A glutamate stood out on this face of S-adenosylmethionine decarboxylase, projecting from a helix beside a patch of aromatic side chains. Every structure and outcome described here was computed from models of the interface, and none was measured.

Target sequence: MKDLAPDIYRQRFVIEGYPVRPVTDTDIQEYLSGLSAVLDMTELLSPVTHQSDQYGWAGWIHWENSGAHFYAWDKPRLFFSVDIYTCKAFEPSTALRYTQEFFNTTELESREF

Starting minibinder, 82 residues: GEEELKDLSKEEMKEYKKLKKKVAEMAEKNGLFAGSRRENRKFLFEKLQAHNFKKYKKMGLSSEEMKEEISKEVRRIFRRRR

Predicted complex (target, then binder):
């Protein structure tokens, strides 16, 4: 695949998993706040959450270098997914280990794009 | 604002630099979140202090008040690991 802008750094990382209990808005806010600190991302606003009939909970944080989107489902099963998209390099394994610690689970998958 | 981000006192700047140095040393020794549970908890505590230092000082929190708030956050985060 051709890189249309090789002089613009972009890093994308997805982490998904099975939480051991339903994820709340407070969990998402704490998770995104801690993620920002662990990845050295400067927050431009506090984490924002919304409850949706379709998803359960959604959360978002905007960083100086892009941000992260978080989704949590209660139905048809407990599940979360977080998309990290940045213009600043970070270690994916750090994000993964932090997420494992936060959600108390080893049932995680991740994908770089 | 922007002006307050630049207006740390000399003593506050010294404290901030010590925190950043401590975080860097911990990362060198244990990696980023790659240690034992206790080591990762300590790392997160110091990391959150450094990360939020300017924000909390702008809000008027003393160093002790900041540490108390960070300790509560770390406890909540690590409680979910159990």
């Amino acid at each position: 695949m051709k890189d249309l802008a090789p002089d613009i750094y972009r890093q994308r990382f997805v982490i998904e998993g099975y939480p051991v209990r339903p994820v709340t808005d407070t969990d998402i806010q704490e998770y995104l706040s801690g993620l920002s600190a662990v990845l050295d991302m400067t927050e431009l606003l506090s984490p924002v959450t919304h409850q949706s009939d379709q998803y359960g909970w959604a959360g978002w944080i905007h960083w100086e270098n892009s941000g992260a989107h978080f989704y949590a489902w209660d139905k048809p099963r407990l599940f979360f997914s977080v998309d990290i998209y940045t213009c600043k390099a970070f270690e994916p394994s750090t994000a993964l280990r932090y997420t494992q610690e936060f959600f108390n689970t080893t049932e995680l998958e991740s994908r770089e794009f | 604002g922007e002006e307050e981000l630049k207006d740390l006192s000399k003593e506050e700047m010294k404290e901030y630099k010590k925190l950043k140095k401590k975080v860097a040393e911990m990362a060198e020794k244990n990696g980023l979140f790659a240690g034992s549970r206790r080591e990762n908890r300590k790392f997160l505590f110091e990391k959150l202090q450094a990360h939020n230092f300017k924000k909390y000082k702008k809000m008027g929190l003393s160093s002790e008040e900041m540490k108390e708030e960070i300790s509560k956050e770390v406890r909540r985060i690590f409680r979910r690991r159990r």

That glutamate, target Glu101, initially met binder Phe33, Asn40 and Phe78. Nearby, the target offered a hydrophobic surface of Ala37, Val38, Tyr98 and Phe102, bordered by the acidic Asp27, Glu30 and Asp40. Swaps were carried forward only when they improved the prediction.

## Variant 1: A34D, K42E, K47A

Together, A34D, K42E and K47A were expected to reduce affinity relative to the start. The binder could no longer be placed reliably. Binder Lys47 had lain against target Ala37 and Val38 and paired with Asp40, so shortening it may have hurt, though its effect was not isolated.

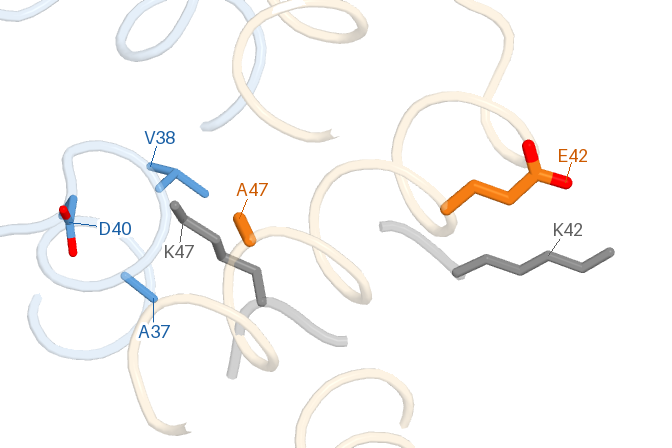
K47A and K42E with target Ala37, Val38 and Asp40, showing old side chains in gray, new ones in orange and target residues in blue. The close-ups each come from a single predicted structure, whose polar contacts are dashed; the text counts only contacts that most of the models share.

## Variant 2: G1S, R81N

G1S and R81N gave a predicted gain and were kept. Binder Arg81 had only grazed target Phe102, whereas Asn81 made a backbone hydrogen bond to target Arg21. Binder Arg82 also gained a bond to the Phe102 backbone. Position 1 made no lasting contact, suggesting that the benefit arose at the C-terminal end.

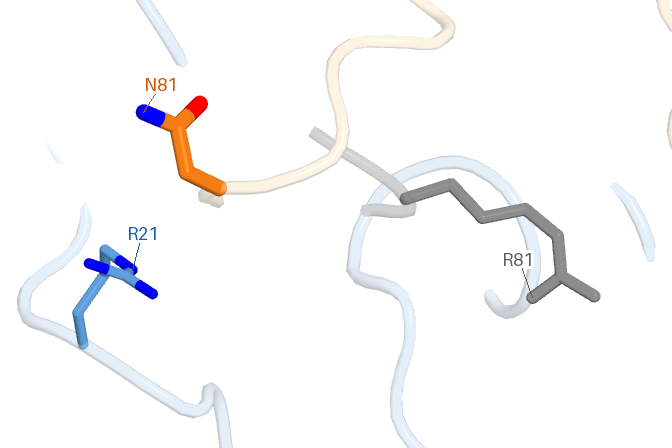
R81N with target Arg21, the old binder overlaid on the new pose.

## Variant 3: E4M

E4M was predicted to boost binding greatly and joined the best design so far. Binder Glu4 had no stable partner, while Met4 rested against target Asp40, plausibly relieving repulsion between two acids. The binder shifted: its Leu32 and Phe33 lost backbone bonds to target Arg97, while its Asn40 bonded to Arg97 and its Arg37 to target Asn104.

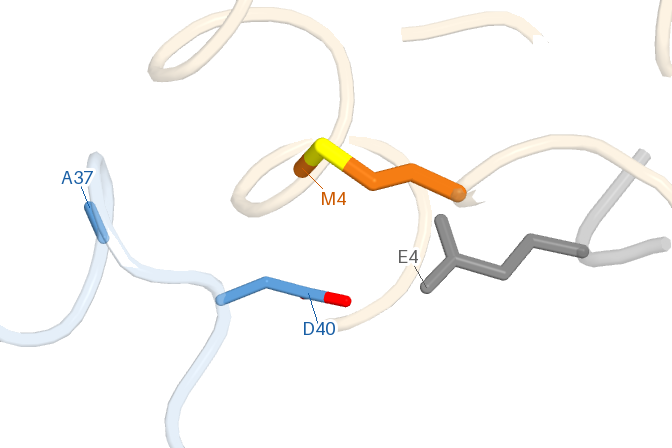
E4M with target Ala37 and Asp40, the old binder overlaid on the new pose.

## Variant 4: K47N, R76Q

K47N with R76Q brought a large predicted loss. Binder Lys47 had leaned on target Val38, and binder Arg76 on target Glu30. No dependable arrangement emerged with the shorter, neutral replacements, perhaps because this acidic surface favored both reach and positive charge.

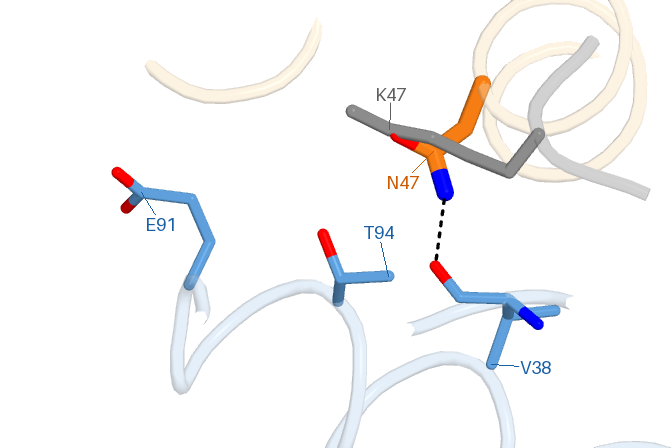
K47N with target Val38, Glu91 and Thr94.

## Variant 5: F43M, R76F

The swaps F43M and R76F were predicted to diminish binding. Binder Phe76 spread across target Thr26, Asp27 and Glu30, but Met43 lost the hold that Phe43 had on target Thr94 and Arg97. The binder also moved, separating its Met4 from target Asp40. The added packing apparently did not repay these losses.

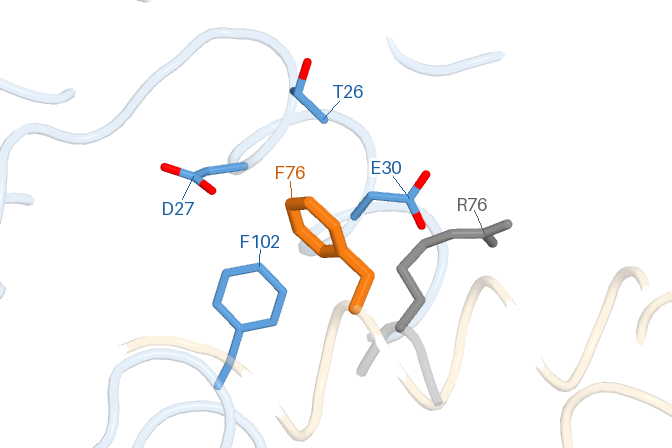
R76F with target Thr26, Asp27, Glu30 and Phe102.

## Variant 6: H51N, I77H, R79N

Combining H51N, I77H and R79N was expected to reduce affinity sharply. Binder His77 added a hydrogen bond to target Tyr98. However, the pose changed, and the binder gave up both the His51 hydrogen bond to target Asp40 and the Arg79 salt bridge to target Glu30, which probably mattered more.

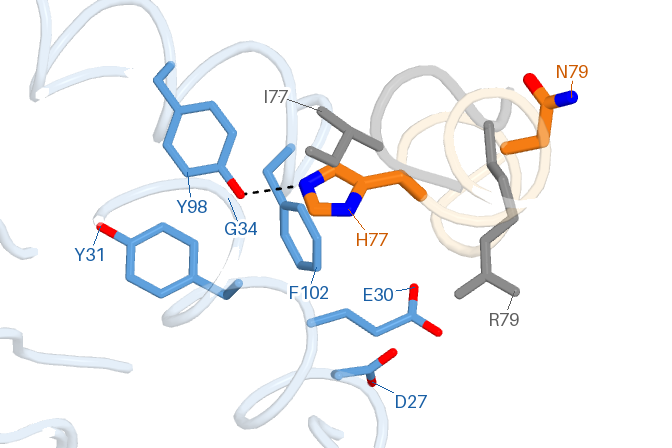
I77H and R79N with target Glu30, Tyr98, Phe102 and their neighbors.

## Variant 7: L44W

L44W alone produced a large predicted loss. Binder Leu44 had nestled among target Val38, Arg97, Tyr98 and Glu101. Tryptophan kept those partners and even hydrogen-bonded to Glu101, but binder Arg37 and Asn40 lost their bonds to target Asn104 and the Arg97 backbone. The bulky ring likely disturbed the fit around it.

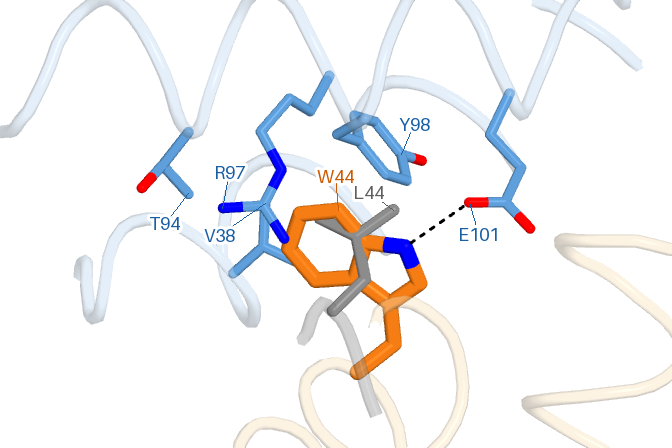
L44W among target Val38, Thr94, Arg97, Tyr98 and Glu101.

## Variant 8: R79K, R82Y

R79K and R82Y were predicted to diminish binding. Binder Tyr82 found new packing but lacked the salt bridges of Arg82 to target Asp27 and Glu30. Binder Lys79 paired with both acids, yet sat near the like charge of target Arg21. An accompanying shift, which broke contacts made by binder Met4 and Arg37, may have contributed.

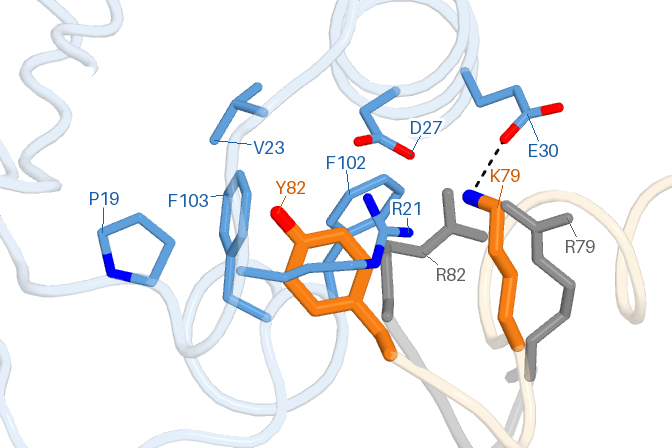
R82Y and R79K with target Arg21, Asp27, Glu30, Phe102 and Phe103.

## Variant 9: K18E, L48I, E73M

K18E, L48I and E73M were expected to enhance affinity, and all were carried forward. Binder Met73 settled against target Ser33 and Gly34, which Glu73 had only brushed. Binder Ile48 retained the contact with target Val38, and position 18 stayed out of the interface. An uncharged side chain may have suited the surface near target Glu30, although no swap was tested alone. Elsewhere, binder Lys55 gained a salt bridge to target Glu43.

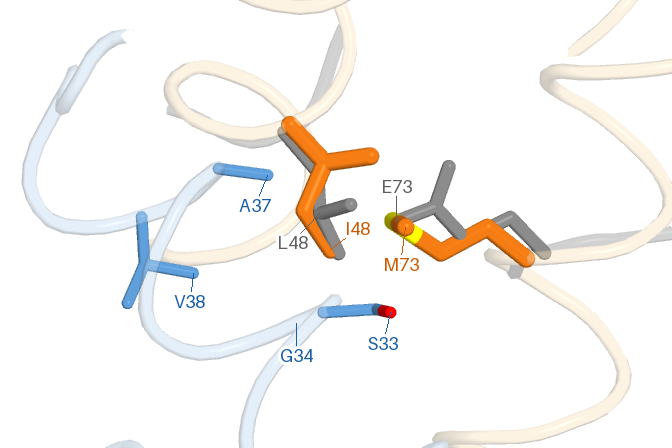
E73M and L48I with target Ser33, Gly34, Ala37 and Val38.

## Variant 10: N40W, F78H

For N40W with F78H, the predicted loss was large. Binder Asn40 had hydrogen-bonded to target Arg97 and Glu101, whereas Trp40 merely lay against them in an altered pose. Binder His78 lost the Glu101 contact of Phe78. Bulk seemed a poor substitute for a small amide able to donate and accept hydrogen bonds.

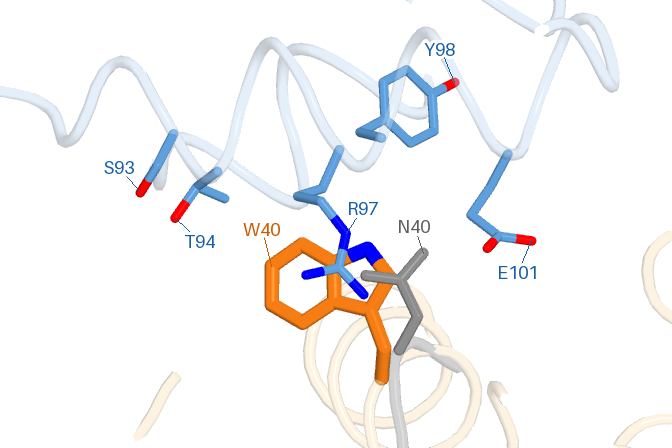
N40W with target Thr94, Arg97, Tyr98 and Glu101.

## Variant 11: R37W, R76L, R80E

R37W, R76L and R80E were predicted to diminish binding severely, leaving no trustworthy model of the complex. Binder Arg37 and Arg80 had formed salt bridges with target Glu101 and Asp27, respectively, and binder Arg76 had touched target Glu30. Removing these arginines while adding an acid probably spoiled the charge match.

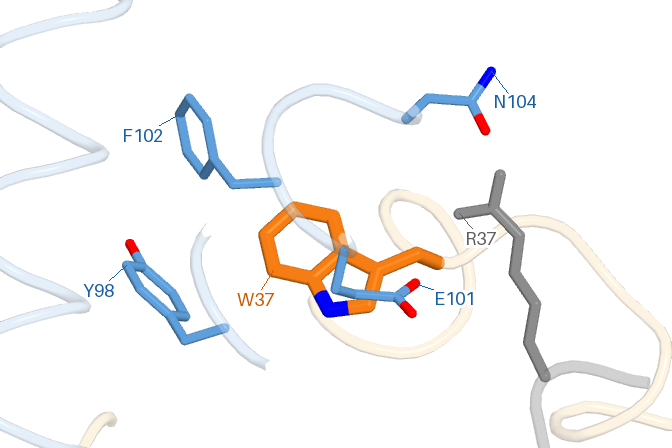
R37W with target Tyr98, Glu101, Phe102 and Asn104, the variant overlaid on the earlier pose.

## Variant 12: M4L, R41Y

Pairing M4L with R41Y led to a predicted loss. Binder Leu4 still touched target Asp40. Binder Tyr41 likewise stayed against target Glu101, but could not reproduce the salt bridge of Arg41, making the missing charge a plausible cause.

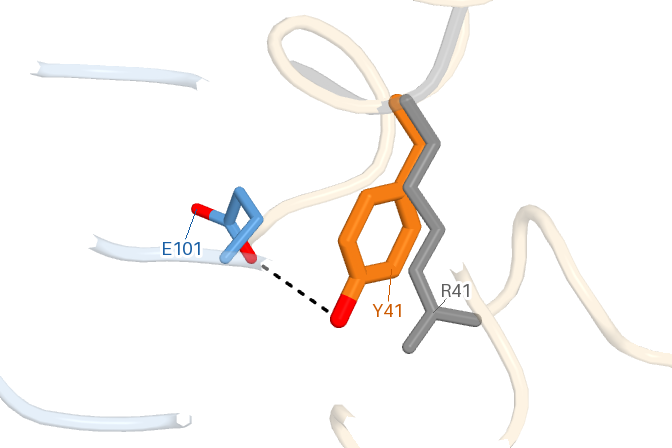
R41Y beside target Glu101.

## Variant 13: H51I

The single swap H51I was expected to reduce affinity greatly. Binder His51 had contacted target Ala37, Asp40 and Met41, with a hydrogen bond to Asp40. Isoleucine kept only Ala37, and the binder moved, losing contacts at its Met4, Arg37 and Asn40. The polar ring appeared to help position the whole binder.

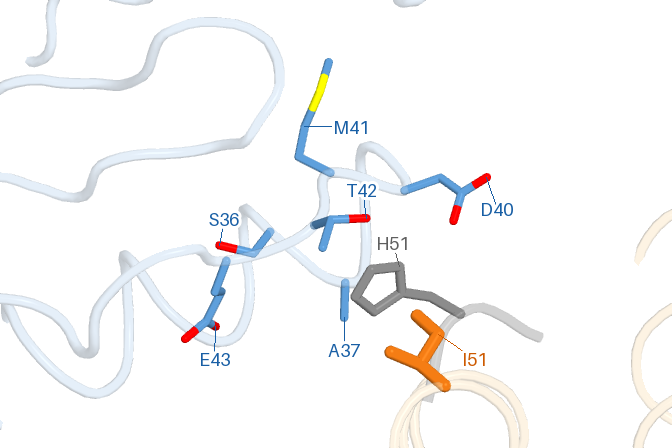
H51I with target Ala37, Asp40, Met41 and their neighbors.

## Variant 14: M4K

M4K left predicted affinity essentially unchanged, so methionine stayed. Binder Lys4 rested on target Asp40 as Met4 had, while binder Lys54 lost its salt bridge to that acid. This suggested that the earlier gain at position 4 owed more to removing glutamate than to methionine itself.

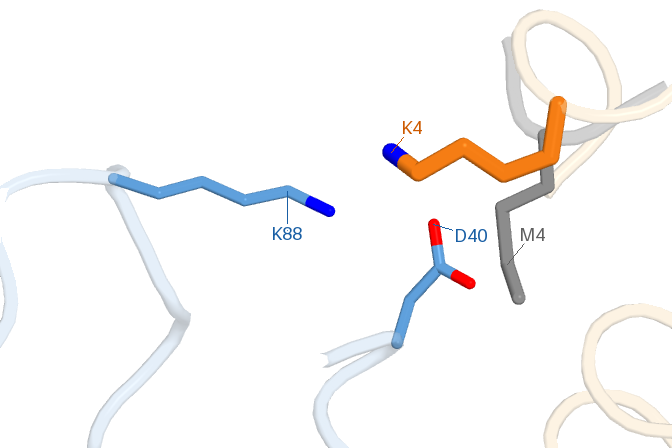
M4K with target Asp40 and Lys88.

## Variant 15: F78I, R80K

F78I and R80K resulted in a predicted loss. Binder Ile78 did not maintain the contact with target Glu101. Binder Lys80 paired with target Asp27 and Glu30, but lacked the packing and hydrogen bond that Arg80 had made with target Phe102. Preserving charge was apparently not enough in this combination.

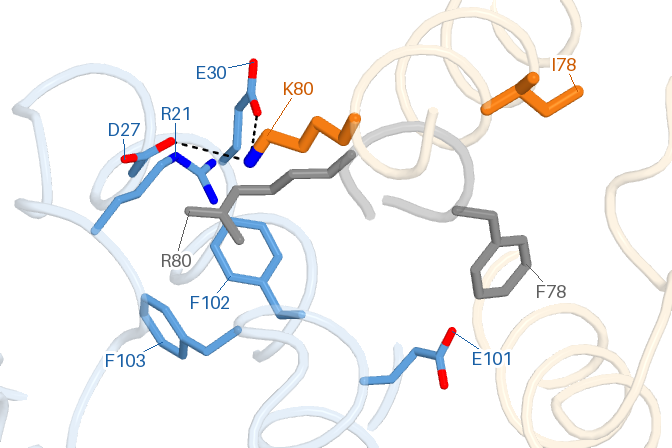
R80K and F78I with target Arg21, Asp27, Glu30, Glu101 and Phe102.

## Variant 16: M4V, F43L, L44G

M4V, F43L and L44G were predicted to diminish binding markedly, and the binder's placement became uncertain. Glycine removed the binder side chain that had met target Val38, Tyr98 and Glu101, and it also tends to destabilize helices. Trimming binder Met4 and Phe43 may have added to the damage.

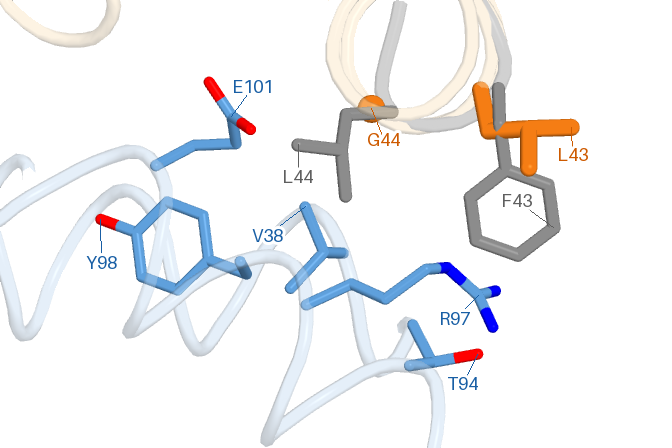
L44G and F43L with target Val38, Thr94, Arg97, Tyr98 and Glu101.

## Variant 17: H51Y, N52D

With H51Y and N52D came a large predicted loss. Binder Tyr51 bonded to the backbone of target Met41 instead of to Asp40, and the pose shifted. Binder Asp52 lost a faint contact with target Ala37. As with asparagine and isoleucine at position 51, losing the Asp40 bond was a likely factor.

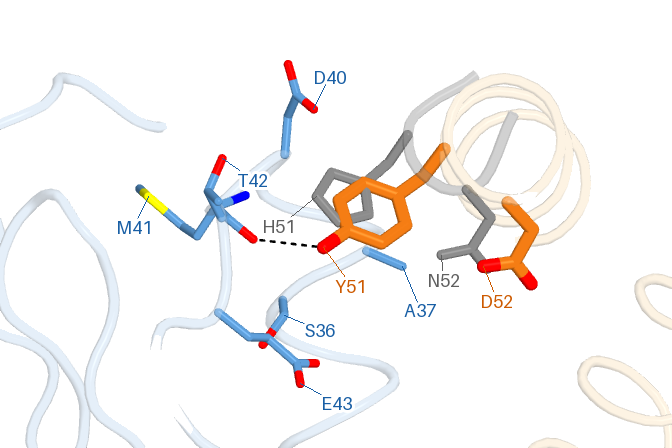
H51Y and N52D with target Ala37, Asp40, Met41 and Glu43.

## Variant 18: R41D, R76Y

R41D plus R76Y was expected to reduce affinity substantially. Binder Asp41 put a negative charge beside target Glu101, where arginine had made a salt bridge. Binder Tyr76 gained broader packing and a hydrogen bond to target Asp27, but these seemingly could not offset the repulsion and the hydrogen bonds lost elsewhere.

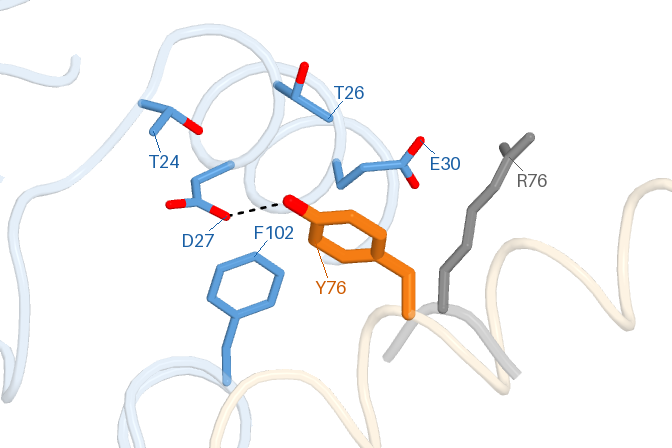
R76Y with target Thr26, Asp27, Glu30 and Phe102.

## The best design overall

Variant 9 was the best, carrying G1S, E4M, K18E, L48I, E73M and R81N. Its interface was modelled with confidence, and its predicted gain over the start was large.

Final sequence: SEEMLKDLSKEEMKEYKELKKKVAEMAEKNGLFAGSRRENRKFLFEKIQAHNFKKYKKMGLSSEEMKEEISKMVRRIFRRNR

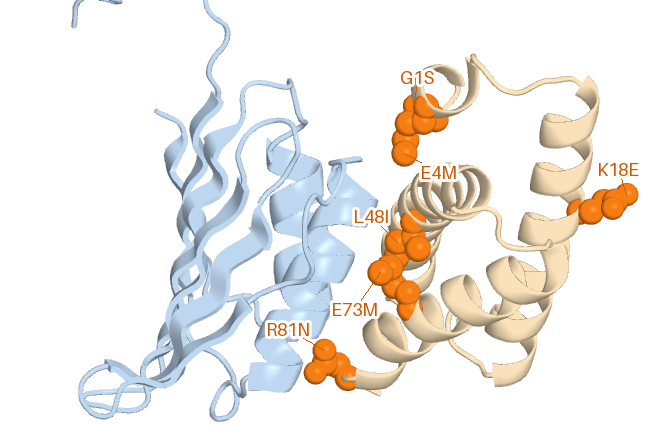
The final complex, with the target pale blue, the binder pale orange and side chains changed from the start as orange spheres.

## What the target wanted

The predictions favored an interface carried by the binder's third helix. Its hydrophobic center was Leu44, against target Val38 and Tyr98, flanked by binder Phe43 and Ile48. On one side, binder Asn40 hydrogen-bonded to target Arg97 and Glu101, while binder Arg37 and Arg41 supplied positive partners for that glutamate. On the other, binder His51 bonded to target Asp40, with binder Lys54 and Lys55 meeting target Asp40 and Glu43.

Beyond that helix, the models preferred methionine or lysine to glutamate at binder position 4. Combined swaps gave more tentative support to methionine at 73, phenylalanine at 78 and arginines at 76 and 80. The predictions argued against enlarging Leu44 to tryptophan, replacing His51, stripping positive charge or facing the target's acids with more acids. Extra local contacts were repeatedly a poor trade when the third helix lost its hydrogen bonds to the target.